# Mutating a helical minibinder against PhoU

The target is PhoU, a regulatory protein of the phosphate transport system, here from Actinomycetes. Its binding site is a mostly helical surface, where leucines, valines and methionines lie among polar and charged side chains.

Target sequence: MRDAYHEELDSIGEGLVEMARLVGSAVGRATTAMLDADLKLAESVIAADQKVDDLQHDLEARAIALLARQQPVATDLRIVVTSLRMSADLERSGDLAQHVAKLARLRFPESAVPRDLHATILEMGQLAQRLMAKAAEVIITEGRRPGCSSWSRTTTRWTCCTGLLFQHLI

Starting binder, 85 residues: DIERYLRELARERRANTPDYREAYKIYFELIQNLAIRALRAIFDVSHPSRHGSRRRRKAERMVRRRWRYWRDEMKAWLKRQAEEQ

Modelled complex:
Amino acid sequence: MRDAYHEELDSIGEGLVEMARLVGSAVGRATTAMLDADLKLAESVIAADQKVDDLQHDLEARAIALLARQQPVATDLRIVVTSLRMSADLERSGDLAQHVAKLARLRFPESAVPRDLHATILEMGQLAQRLMAKAAEVIITEGRRPGCSSWSRTTTRWTCCTGLLFQHLI
Amino acid sequence: DIERYLRELARERRANTPDYREAYKIYFELIQNLAIRALRAIFDVSHPSRHGSRRRRKAERMVRRRWRYWRDEMKAWLKRQAEEQ
Repeated sequence: MRDAYHEELDSIGEGLVEMARLVGSAVGRATTAMLDADLKLAESVIAADQKVDDLQHDLEARAIALLARQQPVATDLRIVVTSLRMSADLERSGDLAQHVAKLARLRFPESAVPRDLHATILEMGQLAQRLMAKAAEVIITEGRRPGCSSWSRTTTRWTCCTGLLFQHLI
Repeated sequence: DIERYLRELARERRANTPDYREAYKIYFELIQNLAIRALRAIFDVSHPSRHGSRRRRKAERMVRRRWRYWRDEMKAWLKRQAEEQ
């Protein structure tokens, strides 16, 4: 059944995916900017943070309006509340990536990282970027599955897959 | 031109910036926080309840353990650099 309520839930999910993708890109570029002392790349990360902030404010307003209008039940309420938490976490993560890019800019033309630590910094940035990409993938998968509002007994497959994927990531 | 101006501005700001040791420490803390937040997002979407919270906390401990390992490597590197001075 398609209606304005489900369209708004889909829209919230799409916004979260966009935020996660922007933050993942920002983390990767910020890490590279630090390692390579790349001023233009650092400036691109700093400039892009406004999009994440704008998306967060829009998403939060729409989620709150949905709660007020529709009074969603159990599972849907959990989805909306989770979306609000994710929006805040993604915005904070964007802020952190921006701070990394500002640090790279401050150290230009020198790298902000001693050569001996480049591999370690790269590994840390890549893990964070992979976790962001995984978050986006999870939102897409759960937002488009029939019965995604029915989580209790059907999450066993997801729990197993998440455990296996996490072990590969770490 | 704009690129040259930005480079000059960055050099001027460097007179008041921390050294390499502080720069990577700031990176370390920021990226760890980002990783933990991404992890929370993954588990919040996928599993609602006390069961999901336990698995989320286990995953968070694994990430924090990996960061402790990297932090200890960096501290050891810093100590060696200070002793060589």

All structures and binding outcomes here are computed predictions, and none comes from an experiment.

## Step 1: V63→S

V63, on the binder's third helix, makes no lasting contact with PhoU. With serine there, predicted binding is much weaker, and the mutation is dropped. No reliable pose emerges. Valine may support the binder's own fold in a way that small, polar serine cannot.

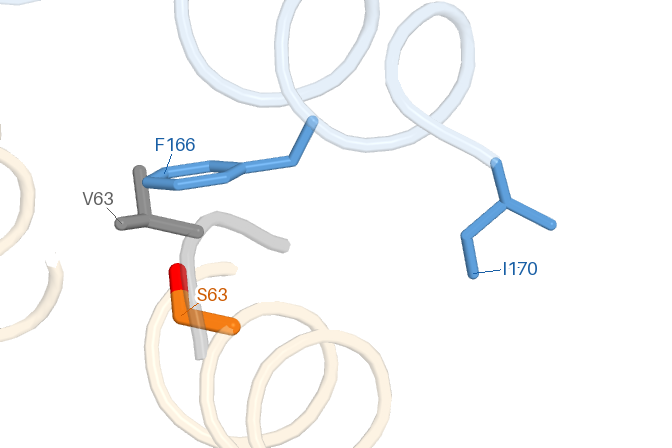
V63→S near target F166 and I170, with the old side chain gray, the new one orange and target residues blue. Each close-up shows one of several predicted models, with close polar atoms joined by dashes; a bond that most other predictions lack is treated as absent in the text.

## Step 2: L39→F

Binder L39, on helix 2, grazes target L131. Phenylalanine weakens predicted binding, so leucine stays. The ring settles against target L131 and A135, but the binder shifts, and its A23 and Y24 lose target L103 and L117. The added bulk probably disturbs the fit further along the helix.

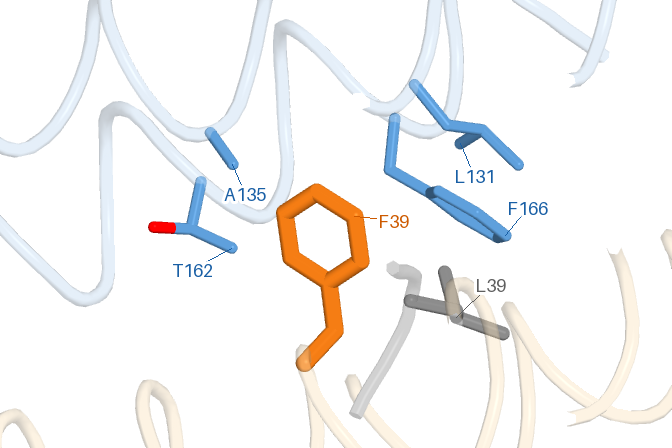
L39→F beside target L131 and A135.

## Step 3: R66→A

R66, on binder helix 3, only just reaches target E123. Predicted binding is weaker with alanine, which is discarded. A66 brushes target F166, and binder Y27 loses a hydrogen bond to the backbone of target I121. Even a loose attraction between arginine and glutamate may be useful.

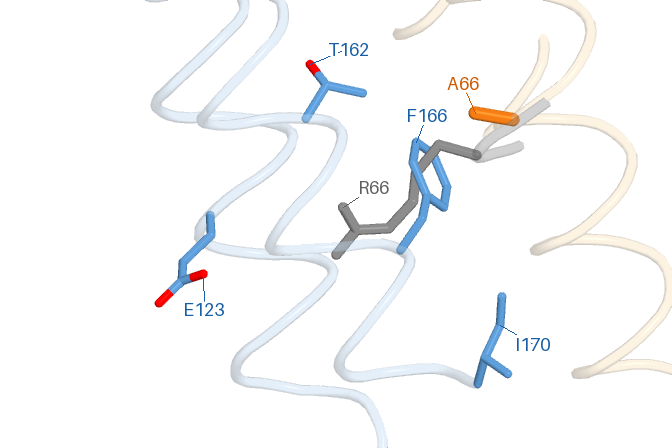
R66→A with target E123 and F166.

## Step 4: L6→A/Y27→F

Binder L6, on helix 1, skims target L39 and E43. Binder Y27, on helix 2, sits among target T31, M34, V100, I121 and M124, hydrogen-bonding to T31 and the backbones of I121 and G125. The pair gives weaker predicted binding and is not kept. F27 fills the same pocket without those bonds, A6 has no stable partner, and the pose moves. Either mutation could be responsible.

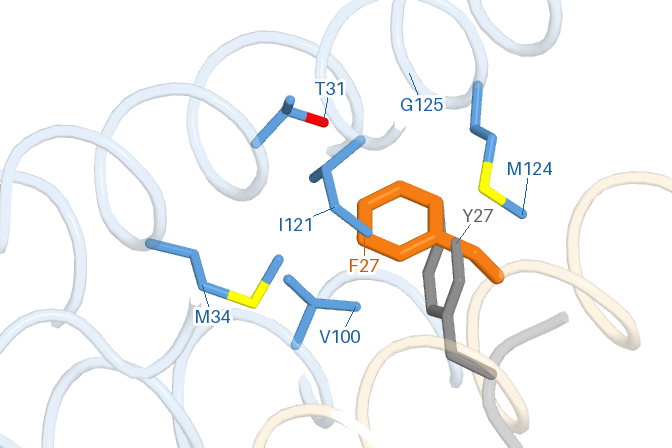
Y27→F among target T31, M34, I121 and G125, with the old binder laid onto the new pose.

## Step 5: E73→D

E73, on binder helix 3, lightly touches target T120. Shortening it leaves predicted binding about the same, and the starting design remains the running best. Aspartate hydrogen-bonds to T120, perhaps merely replacing a bond to water.

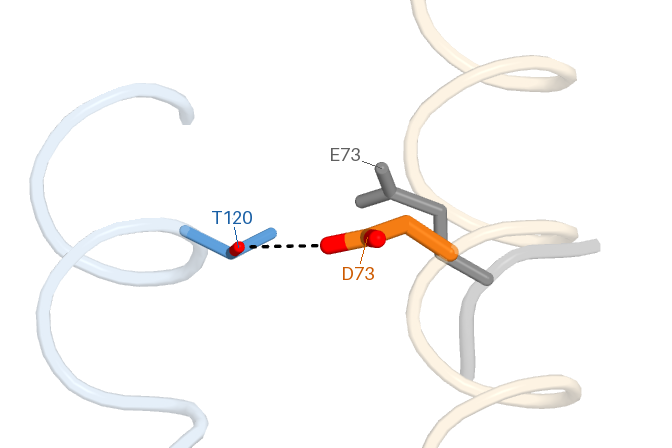
E73→D next to target T120.

## Step 6: M74→H

The neighbouring binder residue, M74, has no consistent target contact. Histidine makes predicted binding much stronger, giving a new running best. H74 rests against target L117, and binder Y24 gains contact with target I121. The compact ring seems to help helices 2 and 3 seat together on this patch.

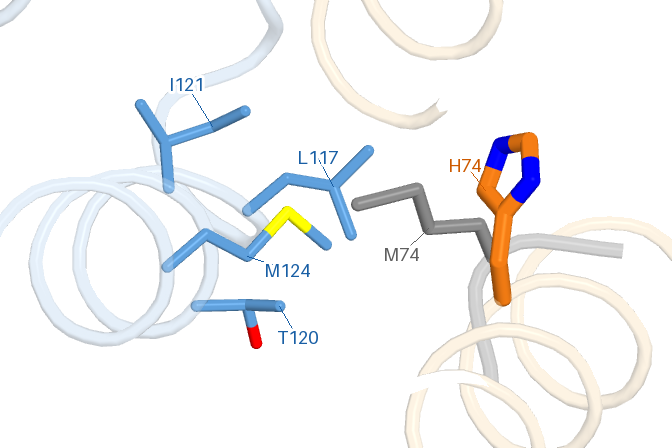
M74→H with target L117, T120, I121 and M124.

## Step 7: I31→M

Binder I31, on helix 2, lies against target V100 and M124. Predicted binding is stronger with methionine, which is carried forward. M31 makes only light contacts, spread over target V27, V100, M124, G125 and A128. An unbranched, flexible chain may fit this space with less strain, though the contacts alone do not explain the gain.

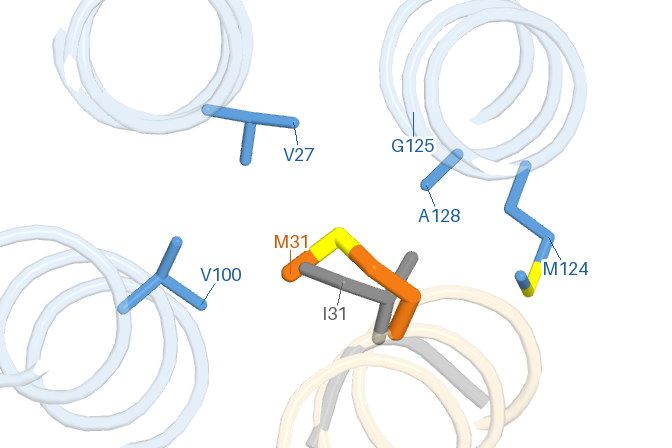
I31→M among target V27, V100, M124, G125 and A128.

## Step 8: L34→M

One turn along, binder L34 meets target V27, S93 and L96. Methionine makes little difference to predicted binding, and leucine is retained. M34 keeps all three partners and adds target A97, suggesting that either hydrophobic chain fills the space adequately.

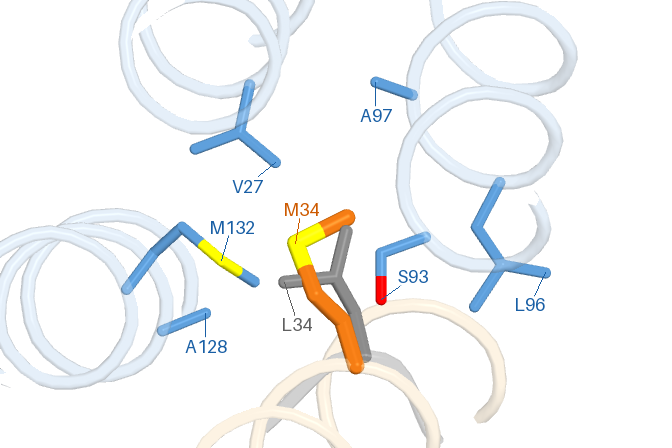
L34→M with target V27, S93, L96 and A97.

## Step 9: D19→R/Y20→H

At the start of binder helix 2, D19 grazes target R107 and Y20 leans on target P114. Together the mutations strengthen predicted binding, and both join the running best. R19 has no regular partner, while H20 contacts target L106 and makes a backbone hydrogen bond with R107. Binder helix 1 also engages: I2 and E3 meet target H99, and E3 forms a salt bridge with target K102. These gains may outweigh the contacts that binder P18 and A23 lose, but neither mutation can be credited alone.

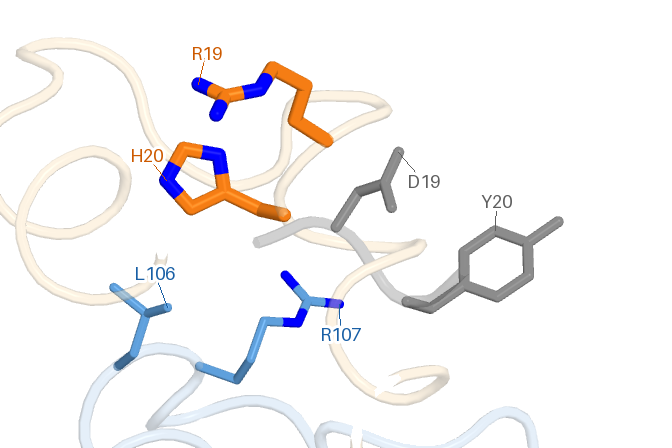
D19→R/Y20→H near target L106 and R107, with the old binder laid onto the new pose.

## Step 10: W67→Y

W67, on binder helix 3, covers target M124 and L127. Predicted binding is essentially unchanged with tyrosine, so tryptophan stays. Y67 keeps both contacts and hydrogen-bonds to the target backbone at M124 and A128. Aromatic coverage appears to matter more here than added bonds.

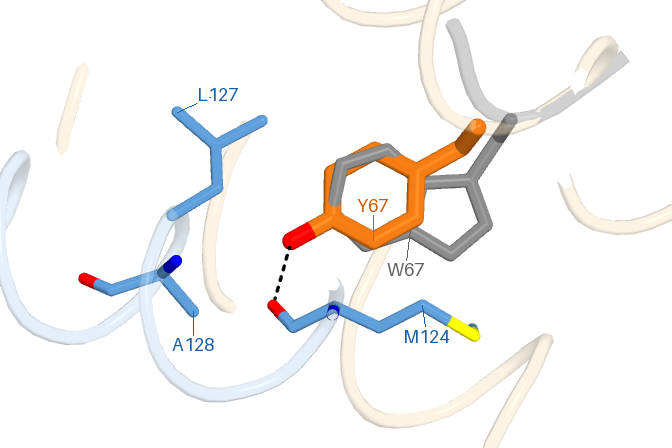
W67→Y against target M124, L127 and A128.

## Step 11: Y27→N/D44→V

Binder Y27 occupies its pocket beside target T31. Binder D44, late in helix 2, touches target T82 and M86 and forms a salt bridge with R85, close to the like-charged D89. Predicted binding becomes much weaker, and the pair is rejected. N27 retains only target M34, while V44 keeps T82 and M86 but loses the salt bridge. Emptying the pocket is a likely cause, although the lost charge pair may contribute.

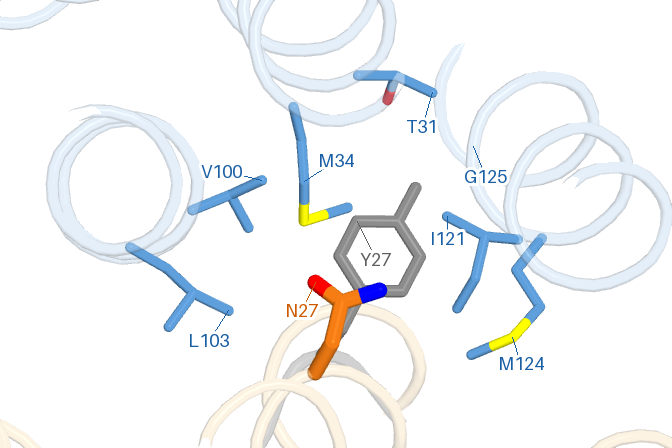
Y27→N among target T31, M34, V100, I121 and M124.

## Step 12: H20→Y/A41→L

Binder H20 contacts target L106 and R107, and binder A41, on helix 2, skims target M86 and A135. Predicted binding holds roughly level, and neither mutation is adopted. Y20 lies against both of histidine's partners and bonds to the L106 backbone. L41 reaches target M86, L90, M132 and A135. Binder N16 loses its hydrogen bond to target R107, so gains and losses may cancel.

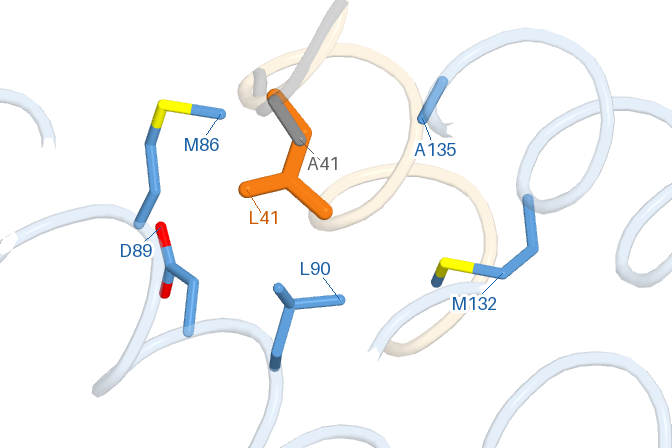
A41→L with target M86, L90, M132 and A135.

## Step 13: H74→Y

Binder H74 rests on target L117. Tyrosine gives weaker predicted binding, so histidine remains. Y74 still touches L117, but binder N16 and H20 lose their hydrogen bonds with target R107 as H20 picks up target V113 and P114. Since methionine also fares worse, this position may need histidine's particular size and shape.

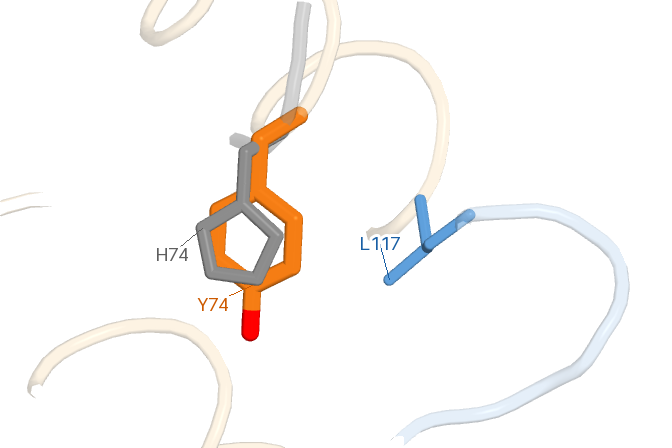
H74→Y beside target L117.

## Step 14: Y27→F/A41→L

Binder Y27 hydrogen-bonds within its pocket, while binder A41 lightly touches target M86 and A135. The result is about the same predicted binding, and the running best stands. F27 keeps the packing without the bonds, and L41 again reaches target M86, L90, M132 and A135. Either the hydroxyl is dispensable in this design or leucine compensates for its loss.

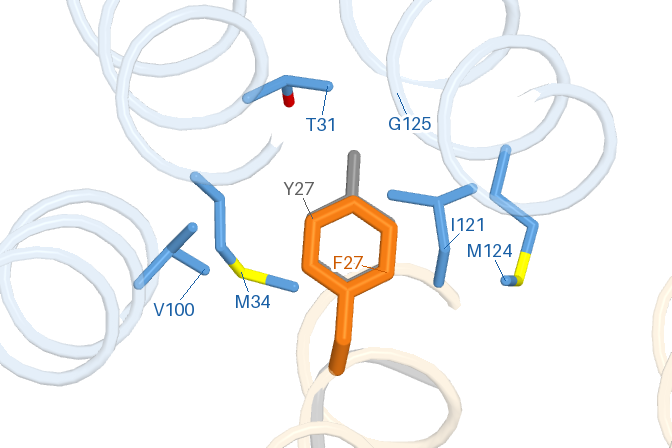
Y27→F among target T31, M34, V100, I121 and M124.

## Step 15: A41→L/W67→Y

Binder A41 sits at the edge of target M86 and A135, and binder W67 lies over target M124 and L127. Predicted binding hardly moves, and the pair is set aside. Both new side chains repeat their earlier contacts, but the salt bridge from binder E3 to target K102 disappears, as does binder N33's contact with target L96. Such losses may offset the local gains.

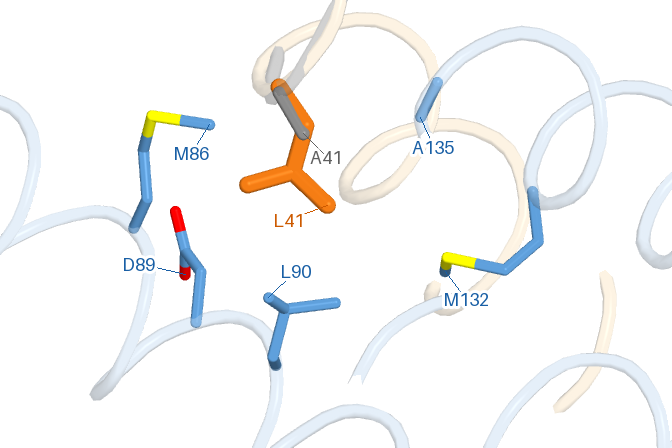
A41→L near target M86, L90, M132 and A135.

## Step 16: A35→S/W67→Y

A35, on binder helix 2, brushes target L131, near where binder W67 meets target M124 and L127. There is no appreciable change in predicted binding, and neither mutation is kept. S35 grazes target L127, A128 and L131, while Y67 preserves the packing and bonds to the M124 backbone. Serine finds no hydrogen-bond partner on the target and probably adds little.

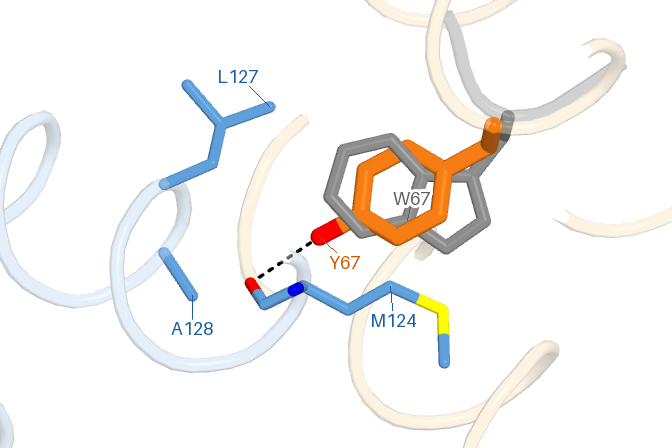
W67→Y with target M124, L127 and A128.

## Step 17: M62→R

M62, on binder helix 3, lies against target F166. Arginine yields similar predicted binding, and methionine stays. R62 also contacts F166, presumably through its long hydrocarbon stem, while binder R66 loses a salt bridge with target E123.

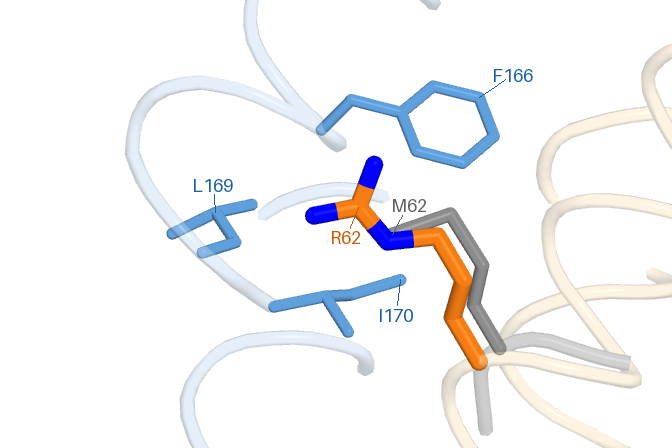
M62→R near target F166, L169 and I170.

## Step 18: N33→E

N33, on binder helix 2, touches target L96. With glutamate, predicted binding stays about where it was, and the mutation is not retained. E33 keeps L96 and forms a salt bridge with target R92, but the bridge from binder R66 to target E123 is lost, possibly an even trade.

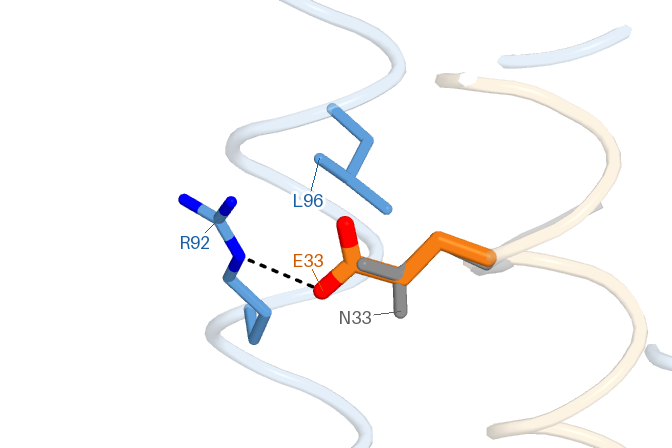
N33→E with target R92 and L96.

## The final design

The overall best is the design from step 9, carrying D19→R/Y20→H/I31→M/M74→H. Its predicted binding is much stronger than the starting design's, and its interface is modelled with confidence.

Final sequence: DIERYLRELARERRANTPRHREAYKIYFELMQNLAIRALRAIFDVSHPSRHGSRRRRKAERMVRRRWRYWRDEHKAWLKRQAEEQ

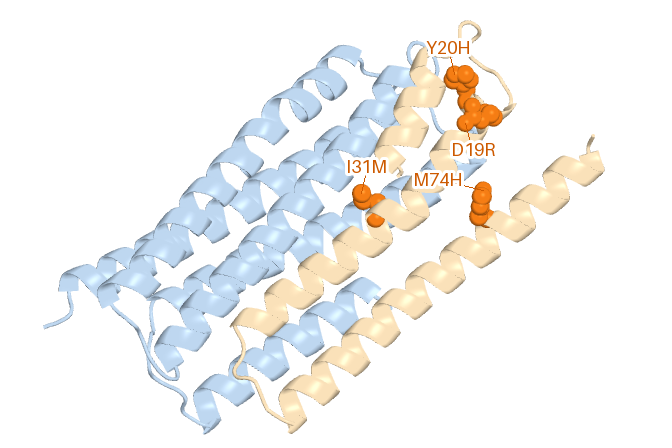
The final complex, with PhoU pale blue, the binder pale orange and the mutated side chains as orange spheres.

## What PhoU wants from a binder

The predictions favor a long hydrophobic face on binder helix 2. An aromatic ring at 27 fills the pocket formed by target T31, M34, V100, I121 and M124, with tyrosine the safer choice. Methionine is preferred to isoleucine at 31, and binder L30, L34, A38, I42 and V45 extend the face. Alongside it, binder R37 and D44 pair with target D89 and R85. Binder R19 and H20 are favored as a pair, accompanied by helix 1 contacts with target H99 and K102.

On binder helix 3, the clearest preference is histidine at 74, against target L117, over methionine or tyrosine. Position 67 accepts tryptophan or tyrosine, binder W70 and W77 combine packing with hydrogen bonds to target E123 and D116, and arginine is preferred to alanine at 66.

The predictions argue against serine at 63, phenylalanine at 39, and removing the ring at 27 together with the charge at 44. Extra hydrogen bonds or salt bridges at 33, 67 and 73 bring no clear predicted gain, so a new contact is best judged together with what happens across the rest of the interface.